# Stepwise mutation of a minibinder against a Pseudonocardiaceae Rieske (2Fe-2S) protein

Target, a Rieske (2Fe-2S) protein from Pseudonocardiaceae: MVLVPLGDGAGASAWVVTAPDGRDVAVFRLDDGSLRAVQAACPHRAGPLAEGRLLQAGDGAADATIMCPSHWYRFSLETGRNMTMPGDGLACYPVVDHDGVPHAELPPPPVPSSWSERLRAHARGDV

Starting minibinder: GATKEEAINLLKVHKEMFEALLKDIQNGKNDAPPNNPPLLYLVRVLSEVNPEAAKEVLDVYEEMSKVKKLSKEQLKRFIEIFDRLIKELEAQ

Folding the sequences together gives this model.
């Protein structure tokens, strides 16, 4: 379990924090003031979810959802489910209070199984 | 196969997305049109339920692909088309 402090976003309704292991987390502040924390990269082609369109109850949406700005895939911020077609969902991280500060609970990072995984990340431009 | 209920749900999801884009333009934003592969998935679902509706949604997708920015007029028309298709499928 990795605890990542989320900060206050400097007044923004969406921002990114980086875990100590380098994973980026997108943070969204909903209209009721609550936070949602998810993977920052869209599962489709790594689009920047924090730059996307947040839709919530005031927009007629049952769940708070995020629409990726690149190809407009839409995911539930509650469940991670892809709302627009079958496919990979979004990793959602529980937000917990740790000493009065909101944190995301991330699973331990996977142990890389080979050099090829790191080389593929460089080839994609993700690092 | 695809069900009528799945088609109706997807039409509603996309109508909400068009409504959000229209709000953006009304608030002074005008982003590039979405590259929206999920509309093609909706076309496939509709083709099993109502082929005439599938053709209308494919026409919307193709119209979107021809512009760099969607206009208010286009978005209003897309919302009206999707709203009508939802009602037609619900009555079917």
């Amino acid at each position: 379990m990795v605890l990542v402090p989320l900060g206050d976003g400097a007044g923004a309704s969406a921002w990114v924090v980086t875990a100590p292991d380098g994973r980026d987390v997108a943070v969204f502040r909903l209209d009721d003031g609550s936070l949602r924390a998810v993977q920052a990269a869209c599962p489709h082609r790594a689009g920047p979810l924090a730059e996307g369109r947040l839709l919530q109850a005031g927009d007629g949406a049952a769940d708070a959802t995020i629409m990726c700005p690149s190809h407009w895939y839409r995911f539930s911020l509650e469940t991670g489910r892809n709302m627009t077609m079958p496919g990979d969902g979004l990793a959602c991280y529980p937000v917990v209070d740790h000493d009065g500060v909101p944190h995301a609970e991330l699973p331990p990072p996977p142990v890389p199984s080979s050099w090829s995984e790191r080389l593929r990340a460089h080839a994609r431009g993700d690092v | 196969g695809a069900t009528k209920e799945e088609a109706i749900n997807l039409l509603k999801v996309h109508k909400e997305m068009f409504e959000a884009l229209l709000k953006d333009i009304q608030n002074g934003k005008n982003d590039a049109p979405p590259n929206n592969p999920p509309l093609l998935y909706l076309v496939r679902v509709l083709s099993e339920v109502n082929p005439e509706a599938a053709k209308e949604v494919l026409d919307v997708y193709e119209e979107m692909s021809k512009v760099k920015k969607l206009s208010k007029e286009q978005l209003k028309r897309f919302i009206e088309i999707f709203d009508r298709l939802i009602k037609e499928l619900e009555a079917q």

All structures and effects on binding described here are computed, with designs compared by a model's score for the interface, and none is measured.

## Step 1: N35Y

N35Y, in a binder loop, is predicted to bind better than the starting design. Asn35 only grazes target Ser70, His71 and Trp72, whereas Tyr35 rests against His71. The larger aromatic side chain probably offers the histidine ring more surface than a short amide can. This variant becomes the template, the design on which further mutations are made.

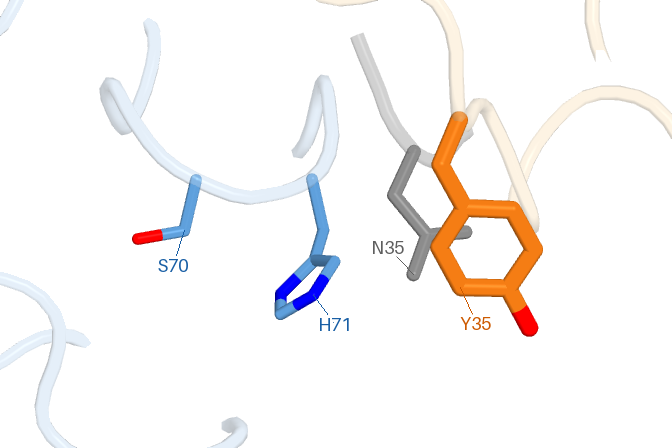
N35Y near target Ser70 and His71, with the old side chain in gray, the new one in orange and target residues in blue. Here and below, any dashes link polar atoms that lie close in one sampled model; the text goes by what most predictions agree on, which may be fewer bonds.

## Step 2: H14W

With H14W in helix 1, the binder is superior to the template by the score. His14 makes only marginal contact with target Thr84, while Trp14 lies against target Trp72, and pairing two large, mostly nonpolar rings plausibly accounts for the gain. The binder's loop contacts also change: Pro33 picks up target His71, Tyr35 loses its packing on that residue, and Asn36 comes away from Trp72. H14W is carried forward.

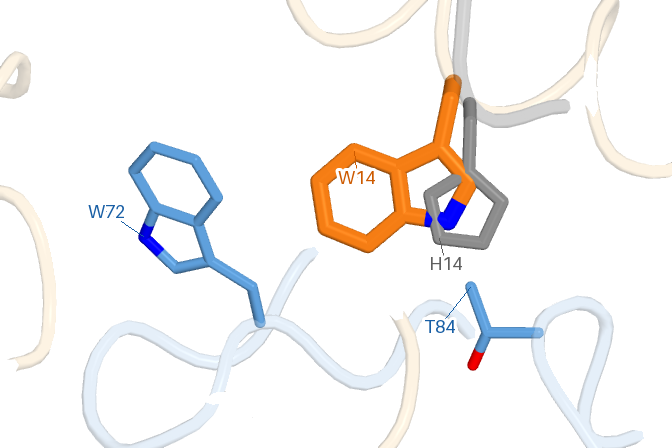
H14W with target Trp72 and Thr84.

## Step 3: E16D

E16D, also in helix 1, makes the design far less likely to bind, by the model. Glu16 forms a salt bridge with target Arg74, but Asp16 merely brushes Arg74 and Leu55. The charge is the same and the side chain is one methylene shorter, which suggests that the carboxylate needs glutamate's reach to pair with the arginine. Binder Leu21 also trades its contact with target Met67 for one with Arg53. The template keeps Glu16.

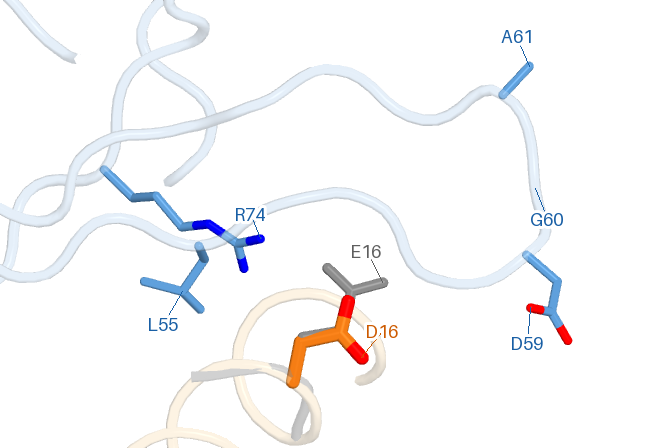
E16D with target Arg74, Leu55 and Asp59 among the residues shown.

## Step 4: E62I

The model predicts better binding for E62I, in helix 3. Neither Glu62 nor Ile62 touches the target consistently, so the contacts do not explain the result. An indirect effect through the binder's fold or net charge is possible but untested. The mutation joins N35Y and H14W in the template.

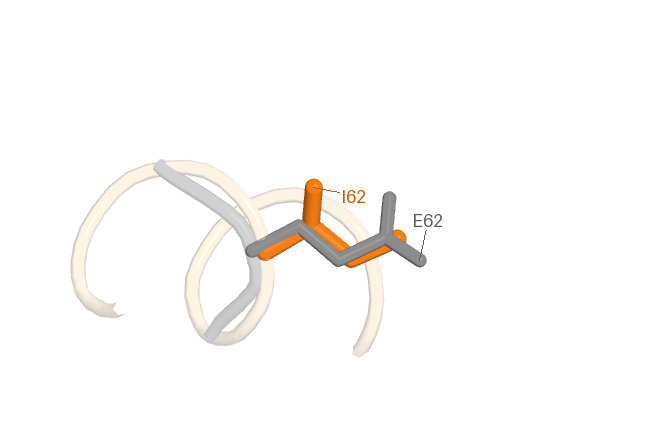
E62I, with no target residue near enough to be drawn.

## Step 5: Y35D

Y35D leaves the design about level with the template by the score. By now the loop residue Tyr35 only skims target His71, and Asp35 does the same. That a small acid can stand in for an aromatic ring suggests that this position matters little in the current template, consistent with the packing it lost in step 2. Tyr35 is retained.

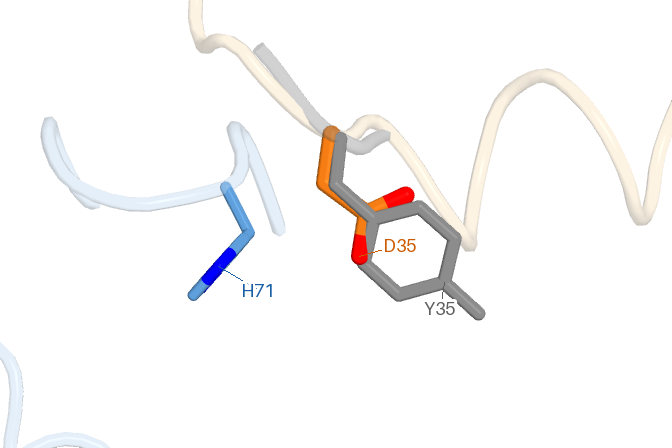
Y35D beside target His71.

## Step 6: E16Y

E16Y is predicted to bind far worse. It removes the helix 1 carboxylate that pairs with target Arg74, and the model cannot place the mutant on the target with confidence, so no contacts can be assigned to Tyr16. Together with E16D, this suggests that the position needs both negative charge and length: aspartate has only the first and tyrosine only the second. The mutation is dropped.

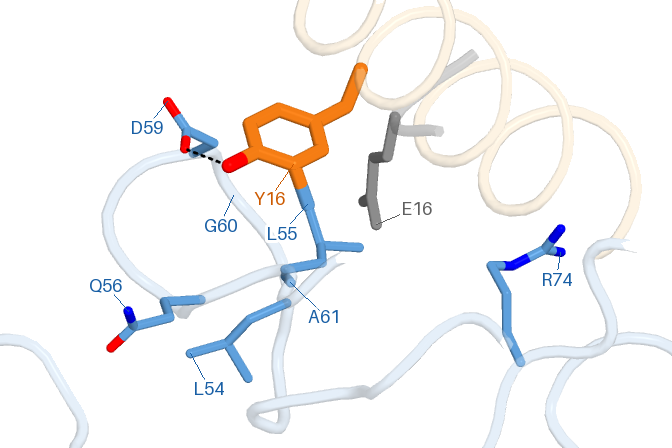
E16Y with target residues including Leu55, Asp59 and Arg74.

## Step 7: V13Y

The helix 1 mutation V13Y is far inferior by the score. In the template, the backbone of Val13 accepts a hydrogen bond from target Arg74, while the mutant yields no reliable bound structure. Tyrosine has the same backbone groups, so the likelier problem is bulk: a large ring may not fit where the helix comes this close to the target. Val13 stays.

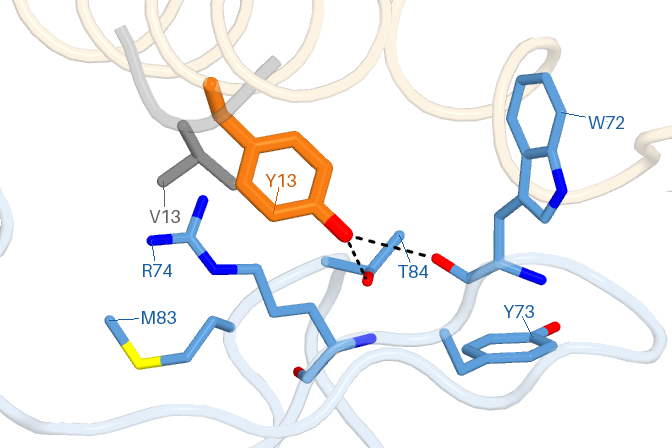
V13Y with target Trp72, Tyr73, Arg74, Met83 and Thr84.

## Step 8: Y41W

By the model, Y41W in helix 2 is about as likely to bind as the template. Both rings lie against Met85 and Pro86 in a target loop, a nonpolar surface that appears to accept either. Elsewhere, binder Val13, Glu16 and Pro34 gain packing against target Met83, Arg74 and Ser70, respectively, while binder Pro33 leaves His71 and Leu70 leaves Trp72. These exchanges bring no net advantage, and Tyr41 is kept.

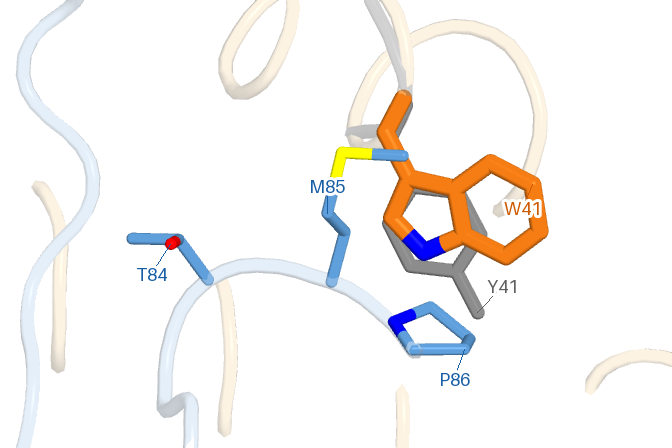
Y41W with target Thr84, Met85 and Pro86.

## Step 9: K29F

Predicted binding is essentially unchanged by the loop mutation K29F. Lys29 donates a hydrogen bond to the backbone of target Gly52 and lies along Arg53. Phe29 cannot form that bond but rests against both residues. The added packing may offset the lost bond, or the position may simply contribute little. The template is unaltered.

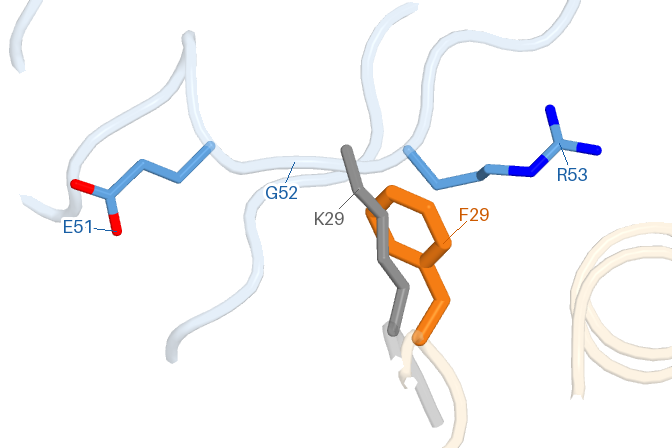
K29F with target Glu51, Gly52 and Arg53.

## Step 10: P33Y

For P33Y, in the same loop, the model predicts much worse binding. Pro33 sits against target His71 and Trp72, whereas Tyr33, although larger, keeps only a glancing contact with Trp72. Proline restricts the backbone and presents a compact nonpolar ring, so its removal probably costs both loop shape and fit. A new contact between binder Trp14 and target Thr84 does not compensate, and the mutation is not taken up.

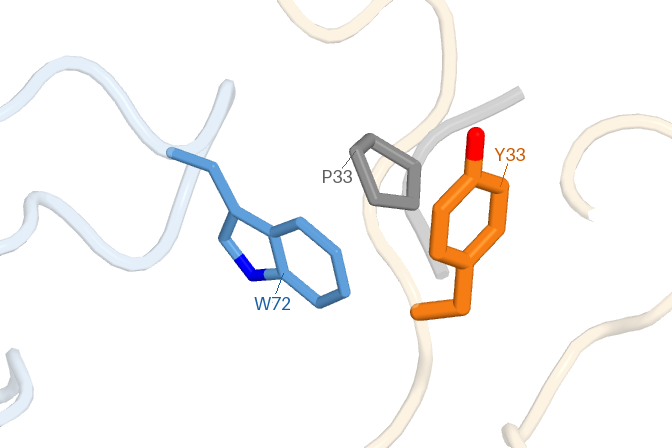
P33Y near target Trp72, with the old binder overlaid on the new pose.

## Step 11: L10F

L10F, in helix 1, is comparable to the template by the score. Leu10 contacts target Thr84, and Phe10 spreads across Met83, Thr84 and Met85. Binder Val13, Trp14 and Pro34 also gain contacts with target Met83, Thr84 and His71, respectively. However, binder Pro33 and Pro37 both lose His71, and Leu70 loses Trp72. The methionine-rich target loop seems to accommodate the ring without any net benefit, and Leu10 remains.

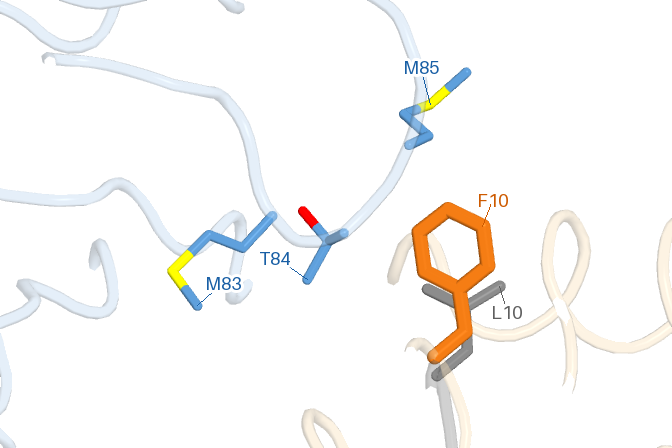
L10F with target Met83, Thr84 and Met85.

## Step 12: D31I

The loop mutation D31I makes the design more likely to bind, by the model. Asp31 hardly reaches target Trp72, while Ile31 settles against it. A branched hydrocarbon is a plausible better partner for the indole ring than a carboxylate, which is costly to remove from water.

Neighboring contacts shift as well. Binder Pro34 now meets target Ser70, His71 and Trp72, while binder Pro33 gives up His71 and Leu70 gives up Trp72. Part of the gain may therefore come from how the whole loop sits. D31I enters the template.

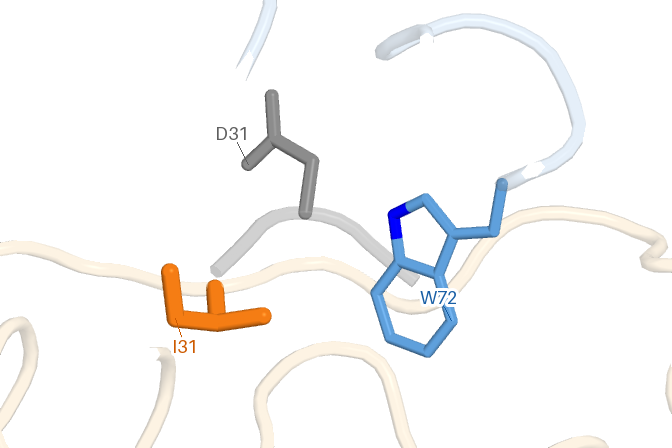
D31I beside target Trp72.

## Step 13: L21Y

L21Y, in helix 1, is predicted to bind far worse than the new template. Leu21 lies against target Met67 and Trp72, and Tyr21 keeps both and adds Arg53. Binder Phe18 and Leu70 also come into contact with Trp72. At the same time, binder Ile31 loses Trp72, Pro34 loses Ser70, and Lys23 loses its hydrogen bond to the backbone of target Gly58.

The larger, hydroxyl-bearing ring probably crowds a site that leucine already fills, disturbing the surrounding fit despite reaching more of the target itself. Leu21 is retained.

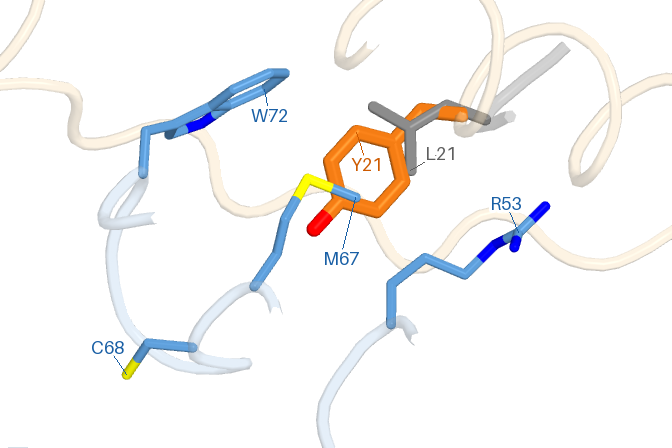
L21Y with target Arg53, Met67, Cys68 and Trp72.

## Step 14: I31E

I31E is inferior to the template by the score. Like the original aspartate, Glu31 makes only slight contact with target Trp72. The loop reverts toward its earlier contacts: binder Pro34 loses target Ser70, His71 and Trp72, Pro33 regains His71, and Lys29 again bonds to the Gly52 backbone and lies along Arg53. Since both acids trail isoleucine, the position appears to prefer a nonpolar side chain, and extra length does not rescue a carboxylate. Ile31 stays.

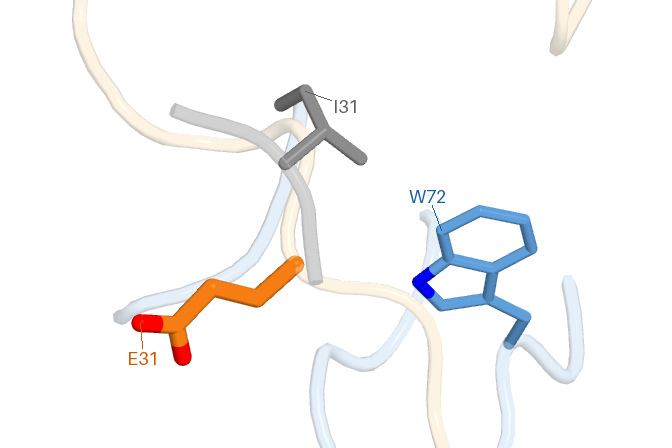
I31E beside target Trp72.

## Step 15: L10F

On the template that now carries Ile31, L10F leaves the modelled likelihood of binding about the same. Phe10 again extends the helix 1 contact from target Thr84 to Met83 and Met85, and binder Val13 again gains Met83. The losses seen in step 11 do not accompany it, which suggests that added coverage of this target loop is itself worth little. The template keeps Leu10.

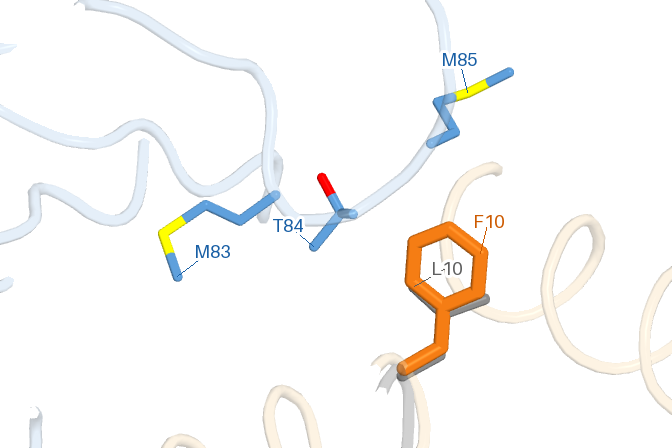
L10F on the Ile31 template, with target Met83, Thr84 and Met85.

## Step 16: P37N

No appreciable change in binding is predicted for P37N, in helix 2. Pro37 rests on target His71, whereas Asn37 only grazes His71 and Trp72. The neighboring binder residue Pro38 gains contact with Trp72, which may make up the difference. This proline appears more replaceable than Pro33, although different substitutes were tried at the two sites. The mutation is not carried forward.

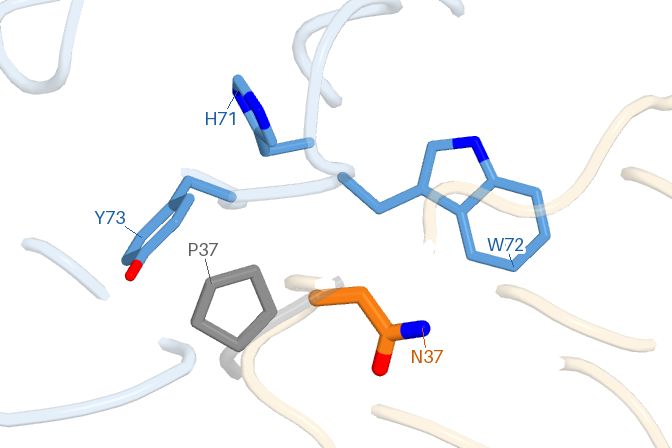
P37N with target His71, Trp72 and Tyr73.

## Step 17: L70G

L70G, in the loop after helix 3, leaves the design much less likely to bind, by the model. Leu70 is only marginally in touch with target Trp72, and Gly70 has no consistent target contact. Binder Lys23 also ends up near the like-charged target Arg53. So small a loss of direct contact hardly explains so large an effect. Leu70 may instead support the binder's own structure, which a flexible glycine could loosen. The mutation is discarded.

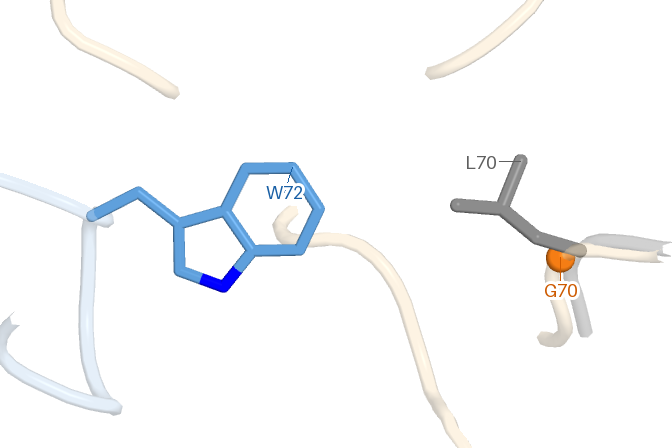
L70G near target Trp72.

## Final design

The best design is the template from step 12, H14W/D31I/N35Y/E62I. It is predicted to bind far better than the starting design, and its interface is modelled with confidence.

Final sequence: GATKEEAINLLKVWKEMFEALLKDIQNGKNIAPPYNPPLLYLVRVLSEVNPEAAKEVLDVYIEMSKVKKLSKEQLKRFIEIFDRLIKELEAQ

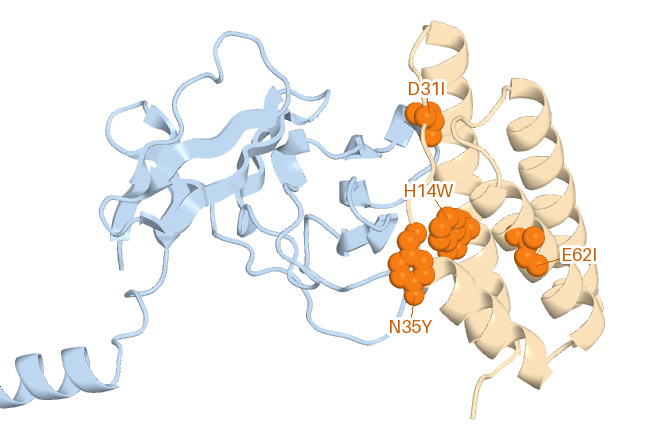
The whole final complex, with the target in pale blue, the binder in pale orange and the side chains that differ from the start as orange spheres.

## What the predictions favor against this target

The predictions favor nonpolar packing around target Trp72, a strand residue surrounded by binder Trp14, Met17, Leu21, Ile31, Pro33, Pro34 and Met64. Among the residues tried, tryptophan is preferred at 14, isoleucine at 31, leucine at 21 and proline at 33. Binder Met17 and Leu21 also cover target Met67.

Charged target residues flank this patch. Target Arg74 is best served by glutamate at binder position 16, for both charge and reach, with a compact valine at 13 whose backbone provides a hydrogen bond. Binder Asp24 pairs with target Arg53, the backbone of binder Ala20 bonds to the same arginine, and binder Lys23 pairs with target Asp59, although none of these three binder positions was varied.

The edges are more permissive. Binder position 10 takes leucine or phenylalanine and position 41 takes tyrosine or tryptophan against the target loop from Met83 to Pro86. Binder positions 29, 35 and 37 each tolerate a very different side chain, though tyrosine at 35 was an early gain. Isoleucine at 62 and leucine at 70 are favored for reasons that direct contacts do not reveal.

The predictions argue against shortening or neutralizing the acid at binder position 16, placing tyrosine at 13, 21 or 33, putting an acid at 31 next to target Trp72, and reducing binder Leu70 to glycine.